# Designing a minibinder against a Bacillus YncE family protein

The target is a YncE family protein from Bacillus, possibly just one domain of it. Its site comprises a run of strand residues, a neighbouring strand and the surrounding loops.

Target sequence: MTPDGTKIYILNSSGGSVSVLNTAANTVSAVIPVGLYPYSAKPTPDGTRIFVTNLFSNFISVIDTATDTVTGTISSEMYPADIVFRP

Starting minibinder, 92 residues: SMSIEEAIEYLEEELKEAEKSNSEGLALALKKVLEIVVDEFENNEEYEVEYEKEEGNYSINLRSDFDSYLFFFTNEEDAKRLLEVLKEVLFR

Predicted starting complex, target first:
């Protein structure tokens, strides 16, 4: 029986991290350091990435959902505070 | 609208049903929502819920001015049930 794929990403705004809960661990499986004051998390349509807006940092953190790690950042000067991926 | 006590009772019953039916993902999500209601159901916090589904991925973003949670499901029925529960306890 394969594990349930359900995950919860919790944005710890004051702590600068994202906590991950999943059914396989049934507890916090990861704490992902991001930027200052993460406040918005948007998954890509294919579910492979999550874009986390860090309100008091100049970057967006990119989380890989297969590994639950930050794999990249995007300068927020290129992306406004609201995350818009399509015109 | 539900009182906090009514919301807790409703959530506890939903959690019991999810556990009885071995809906592990839904049970995990309901436990988190119960924590939110108990800890964060202080007056005047407004939540927004955004639901998206694409290619077998079902996500619910629950956000207030202070907190943000992304519930990520691969089971549509669990996601839909959570969405219904959130409407009952947060939105009516």

The structures and binding effects here are a model's presumably reasonable guesses, and none was measured.

At the start, the binder's third strand paired through its backbone with target Lys7, Tyr9 and Leu11. Its second helix lay against target Ile8, Ile10 and Leu21 to Thr23, while its second strand and adjoining loop ran past target Ala41 to Asp46. Each round modified the best design so far, and swapped residues are always the binder's.

## The second helix and the paired strand

Round 1 combined Leu28 to Phe, Glu52 to Ala, Glu54 to Ala and Arg63 to Tyr, and came out far behind the start in the prediction. Phe28 kept leucine's helix contacts with target Ile8 and Leu21 to Thr23, adding Asn26. However, binder Asn61 lost its hydrogen bond to the target Ala41 backbone, so the larger ring may have shifted the fit.

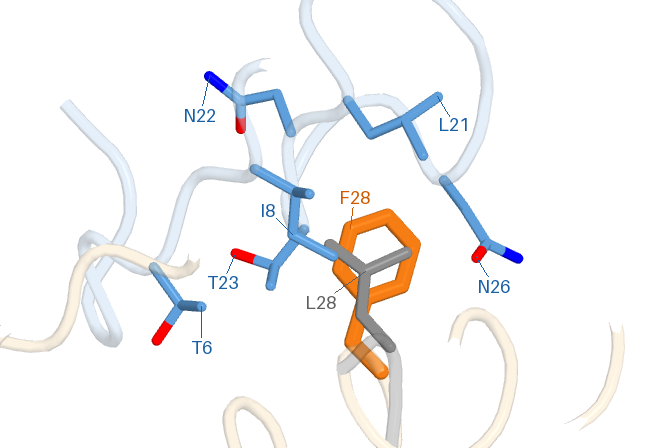
Leu28 to Phe near target Ile8, Leu21 and Thr23, with the old side chain gray, the new one orange and target residues blue. Only one of the repeated predictions is pictured each time, with dashes for its possible hydrogen bonds; the text counts only contacts that most of the models share.

Round 2 tried Glu54 to Asp, Asn57 to Glu and Phe71 to Ser, which together were expected to reduce affinity sharply. The model could not place this variant reliably. Phe71 had covered target Ile8, a job serine suits poorly, and Asn57 had hydrogen-bonded to the backbone of target Asp46, whose charge might repel glutamate.

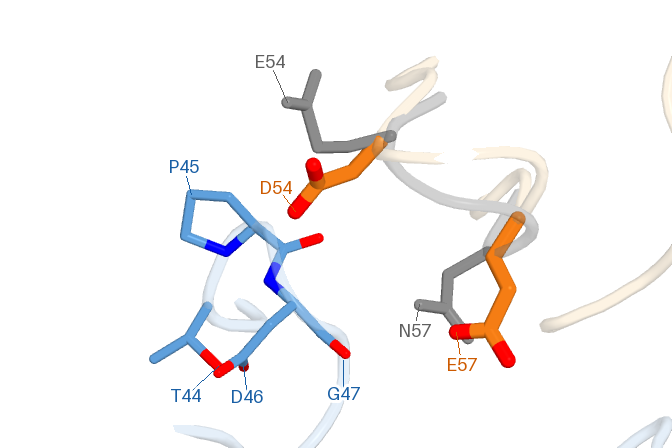
Asn57 to Glu and Glu54 to Asp near target Pro45 and Asp46, with the variant laid onto the earlier pose.

In round 3, Leu28 to Gly, Glu54 to Met, Ser59 to Pro and Phe73 to Tyr finished far behind in the prediction. Gly28 only grazed target Thr23, and Tyr73 left target Thr6. Pro59 gained contact with target Pro43, which apparently could not make up for these losses.

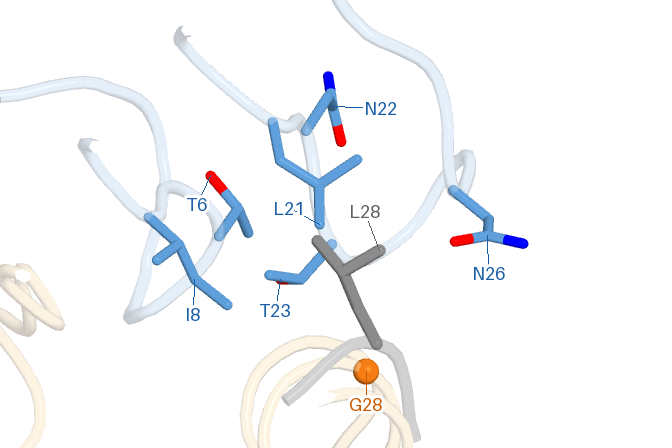
Leu28 to Gly beside target Ile8, Leu21 and Thr23.

Asn61 to Thr, Phe66 to Arg and Leu70 to Asn made up round 4, and predicted affinity fell steeply. No dependable binding arrangement emerged. Leu70, on the paired strand, had nestled against target Tyr9, Pro43 and Ile50, a hydrophobic setting that probably disfavors asparagine.

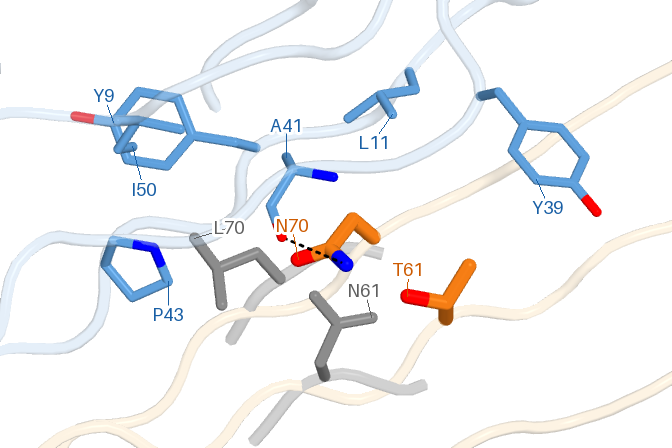
Leu70 to Asn and Asn61 to Thr near target Tyr9, Ala41, Pro43 and Ile50.

Round 5 brought Leu28 to Val, Glu52 to Ala, Glu54 to Asp and Glu55 to His, and also landed far behind in the prediction. Its placement was uncertain, leaving no contacts to interpret. Valine is shorter than leucine and less suited to helices, but the swaps near target Pro43 to Asp46 could also have mattered.

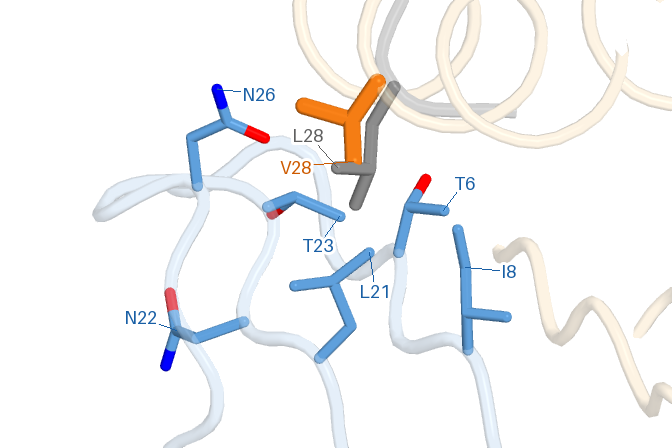
Leu28 to Val facing target Ile8, Leu21 and Thr23.

Round 6 paired Ser68 to Phe with Leu70 to Trp, and was expected to reduce affinity greatly. Both strand residues kept their backbone pairing and reached target Ala41, but Trp70 lost leucine's side-chain contacts with target Tyr9 and Ile50. Binder Asn61 also lost its hydrogen bond, suggesting crowding.

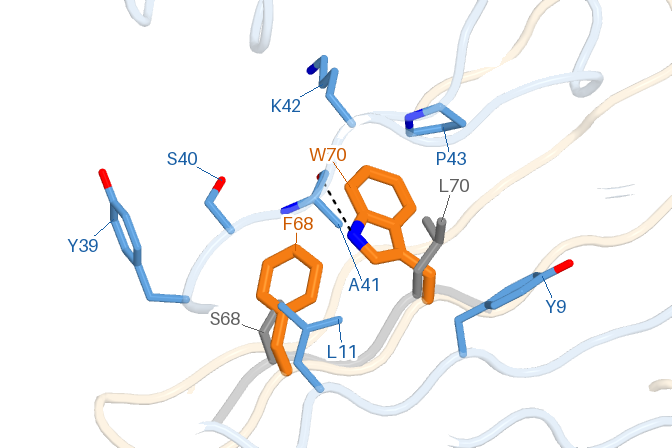
Leu70 to Trp and Ser68 to Phe near target Tyr9, Leu11 and Ala41.

## The ends of the paired strand

With Phe66 to Tyr and Phe73 to Tyr, round 7 fell far behind in the prediction. The model found no convincing complex. Phe66 had brushed target Ser13 and Phe73 had rested on target Thr6, and those contacts do not explain why added hydroxyls cost so much.

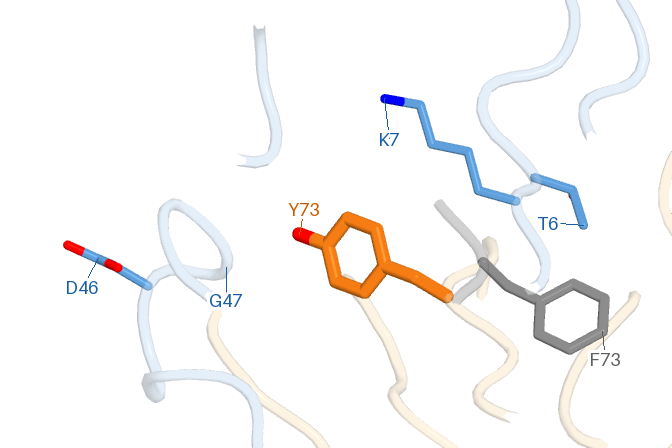
Phe73 to Tyr near target Thr6 and Lys7, with the variant laid onto the earlier pose.

Round 8 introduced Glu35 to Lys, Asp65 to Met and Phe73 to Met, and came out ahead in the prediction, becoming the best design so far. Met73 preserved the contact with target Thr6, while Lys35 and Met65 made no lasting contact. Binder Asp67 and Ser68 gained hydrogen bonds to the backbone of target Ser13 and Tyr39, respectively, and binder Arg63 settled against that tyrosine. The benefit may therefore have been indirect.

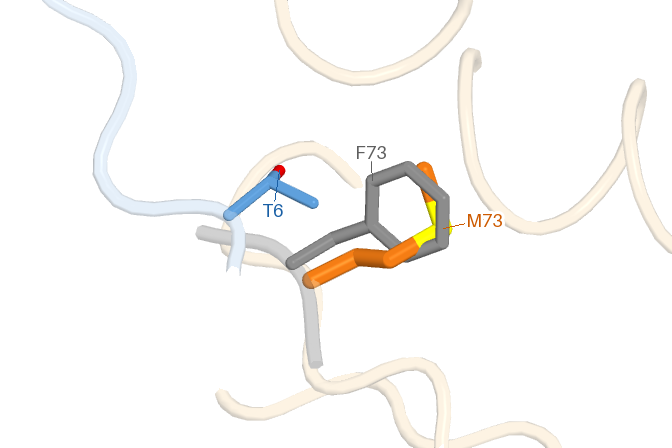
Phe73 to Met beside target Thr6.

## The helix face and the hydrophobic patches

Leu28 to Asn and Glu52 to Asp, in round 9, were expected to reduce affinity substantially. Asp52 retained a salt bridge to target Lys42. Asn28 hydrogen-bonded to the target Thr23 backbone but abandoned target Ile8, Leu21 and Asn22, probably a poor exchange for leucine's nonpolar coverage.

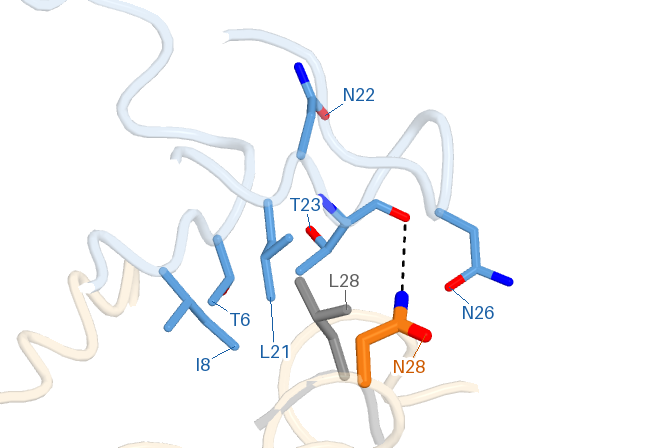
Leu28 to Asn near target Ile8, Leu21 and Thr23.

Round 10 combined Arg63 to Ser, Leu70 to Asn, Phe71 to Ala and Met73 back to Phe, and trailed far behind in the prediction. It could not be docked with confidence. Arg63 had engaged target Tyr39, while Leu70 and Phe71 had supplied hydrophobic contacts on opposite faces of the paired strand, so several supports probably went at once.

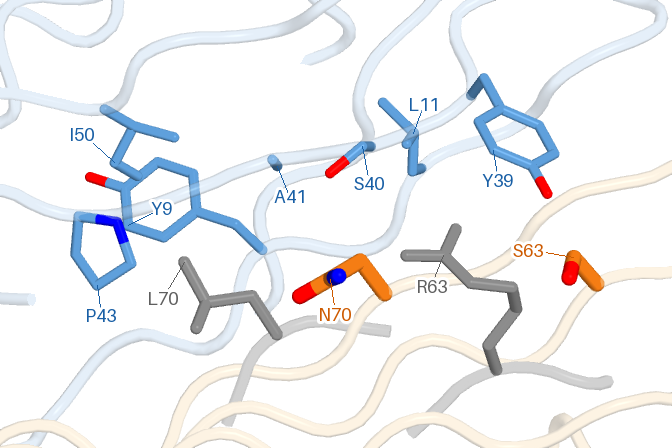
Leu70 to Asn and Arg63 to Ser near target Tyr9, Tyr39 and Ile50.

## Around the target's proline loop

Round 11, Asn57 to Phe with Phe72 to Ile, was expected to enhance affinity and was carried forward. Phe57 traded hydrogen bonds to the backbone of target Pro45 and Asp46 for packing against Pro43, Pro45 and Gly47. Ile72 kept its backbone pairing and its contacts with target Tyr9 and Pro43, but left Gly47. Aromatic rings stack well on prolines, and the smaller isoleucine may have made room for this one.

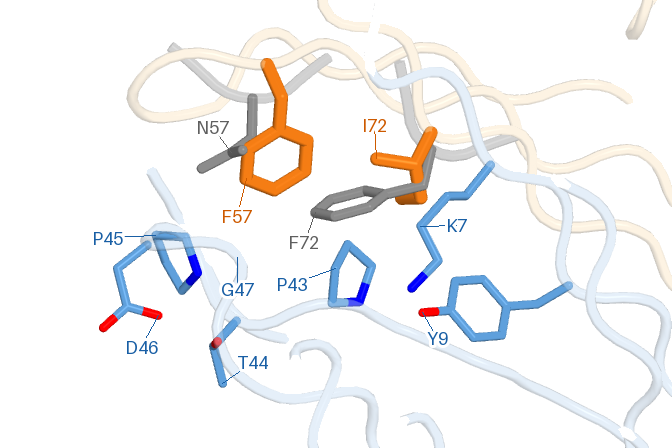
Phe72 to Ile and Asn57 to Phe near target Tyr9, Pro43, Pro45 and Gly47.

In round 12, Asn22 to Gly, Lys32 to Gln, Glu54 to Tyr and Asn61 to Met moved ahead in the prediction, and all were kept. Tyr54 extended the loop's contact from target Pro45 to Pro43, and Met61 lay against target Ser40 and Ala41, where asparagine had made only glancing contact. Gln32 kept target Ile8 but lost Ile10, and Gly22 stayed off the interface. Broader nonpolar coverage plausibly helped, though no swap was tested alone.

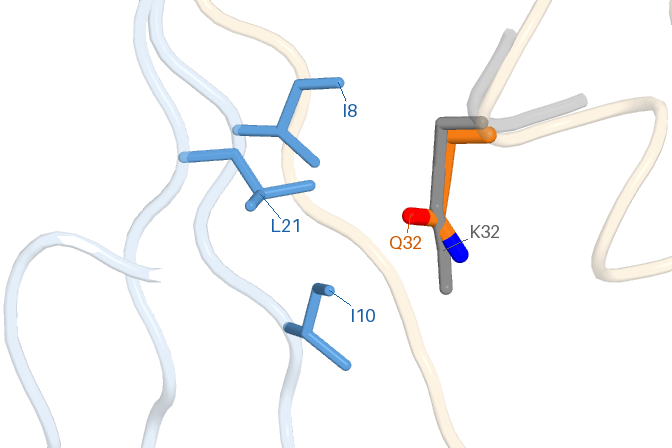
Lys32 to Gln near target Ile8, Ile10 and Leu21.

## Over the target's isoleucines

Round 13 tested Ala29 to Tyr, Gln32 to Asp and Tyr69 to Met, and came out far behind in the prediction. Tyr29 reached target Thr6, Ile8 and Thr23 and hydrogen-bonded to the Lys7 backbone, while Met69 added target Ile8 to its Ile10 contact. Yet binder Leu28 lost target Ile8 and Asn22. The tyrosine may have displaced it, and Asp32 put an acid against that same isoleucine.

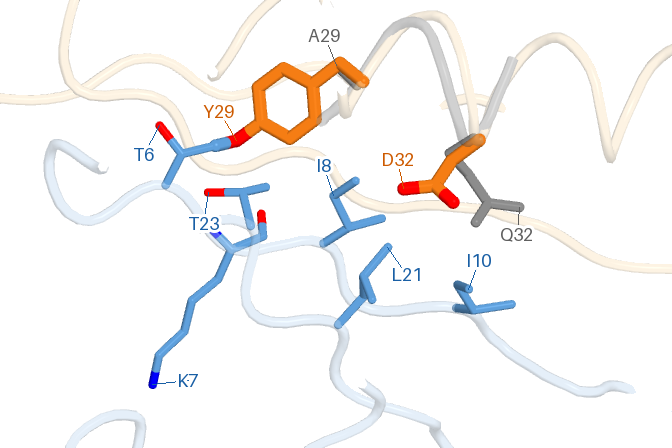
Ala29 to Tyr and Gln32 to Asp near target Thr6, Ile8 and Thr23.

Glu24 to Asp, Gln32 to Tyr, Ser64 to Asp and Tyr69 to Met were expected to reduce affinity in round 14. Position 32 moved from target Ile8 to Ile10 and Leu21, and Met69 still met target Ile10. Both Asp24 and the binder's Asp78 lay near target Asp4, so repulsion may have contributed.

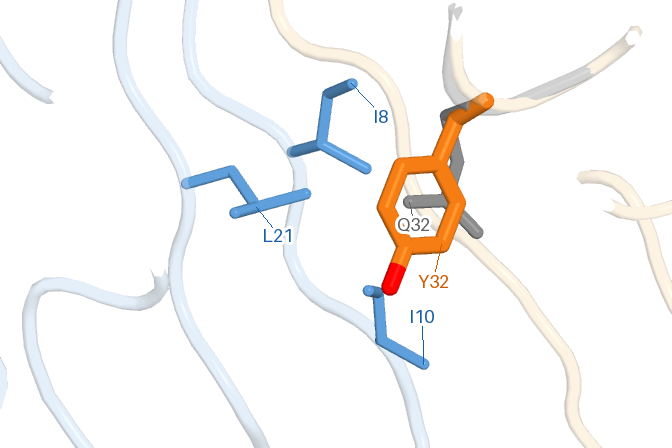
Gln32 to Tyr beside target Ile8, Ile10 and Leu21.

## Along the paired strand and its flanks

Round 15, Asp67 to Tyr with Ile72 to Tyr, came out behind in the prediction. Tyr72 gained a hydrogen bond to the target Gly47 backbone but lost target Pro43. Tyr67 gave up aspartate's bond to target Ser13, and the backbone bonds from binder Met65 and Phe66 to target Tyr37 and Ser13 disappeared too, suggesting a loosened loop.

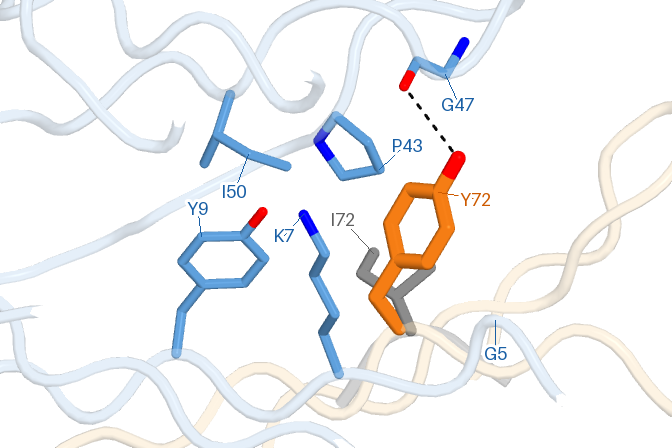
Ile72 to Tyr near target Lys7, Tyr9 and Gly47.

Round 16 made Leu28 to Pro, Met61 to Glu, Phe66 to Val and Leu70 to Met, lowering the expected affinity. Met70 matched leucine's contacts, and Glu61 formed hydrogen bonds to target Ser40 and Ala41 and a salt bridge to Lys42. However, Pro28 held only target Thr23, and Val66 lost the backbone bond to target Ser13. These losses may have outweighed the polar gains.

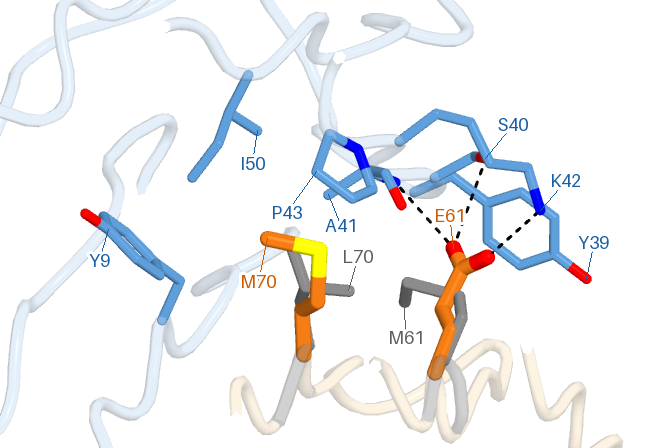
Leu70 to Met and Met61 to Glu near target Tyr9, Ser40, Ala41 and Lys42.

Leu28 to Val and Leu70 to Val put round 17 far behind in the prediction. Val28 retained only target Thr23. Val70 kept its backbone pairing but lost the side-chain contacts with target Tyr9, Ala41, Pro43 and Ile50. Valine seemed too short at both positions.

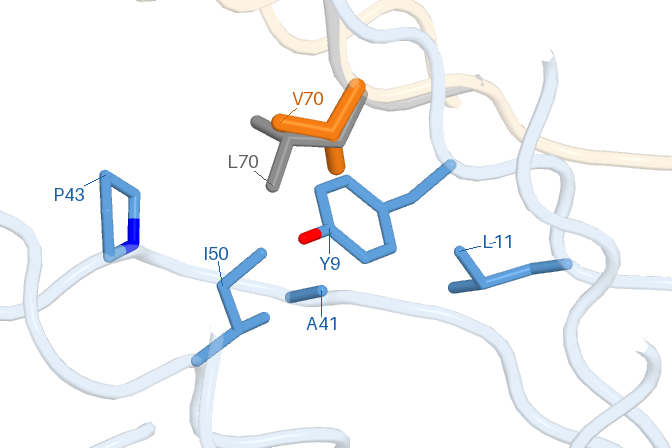
Leu70 to Val facing target Tyr9, Ala41, Pro43 and Ile50.

Round 18 joined Leu28 to Pro with Ile72 to Phe and was expected to reduce affinity. Phe72 widened its contacts to target Lys7, Gly47 and Ile50, but Pro28 again let go of target Ile8 and Asn22. That loss, or proline's disruption of the helix, may have dominated.

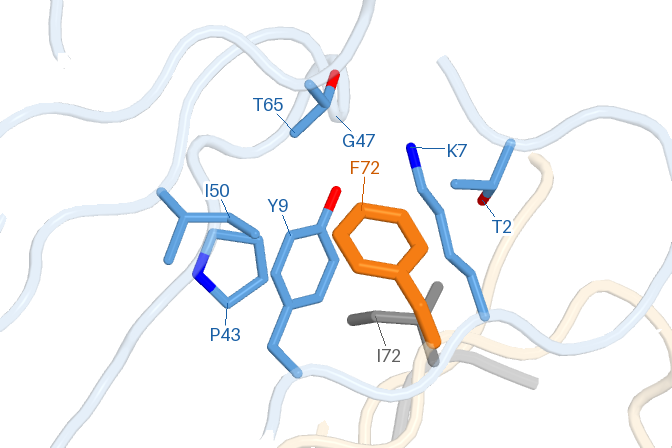
Ile72 to Phe near target Lys7, Tyr9, Pro43, Gly47 and Ile50.

## What the target wants from a binder

The round 12 design, carrying the swaps from rounds 8 and 11 as well, was the best overall. It came out far ahead of the start in the prediction, with a confidently modelled interface.

Final sequence: SMSIEEAIEYLEEELKEAEKSGSEGLALALKQVLKIVVDEFENNEEYEVEYEKYEGFYSIMLRSMFDSYLFIMTNEEDAKRLLEVLKEVLFR

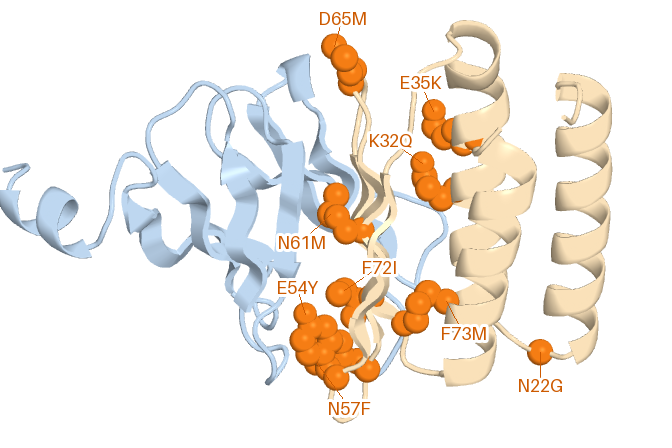
The final complex, with the target pale blue, the binder pale orange and side chains that differ from the start as orange spheres.

The predictions favor a binder strand paired with target Lys7, Tyr9 and Leu11, with hydrophobic side chains on both faces. On one face, binder Leu70 reaches target Tyr9, Ala41, Pro43 and Ile50, with Ile72 alongside. On the other, binder Tyr69 covers target Ile10, while Phe71 and the helix's Leu28 cover target Ile8. Every variant replacing either leucine fell behind, although always with other swaps present.

Around this core, the predictions favor aromatic rings at binder positions 54 and 57 against target Pro43 and Pro45, methionine at 61 over target Ser40 and Ala41, and a loop at 65 to 67 hydrogen-bonded to target Tyr37 and Ser13. They argue against short or polar residues at binder positions 28, 70 and 71, bulky rings at 28, 29 and 70, and probably acids crowded near target Asp4. New contacts were generally not favored when they came at the expense of this core.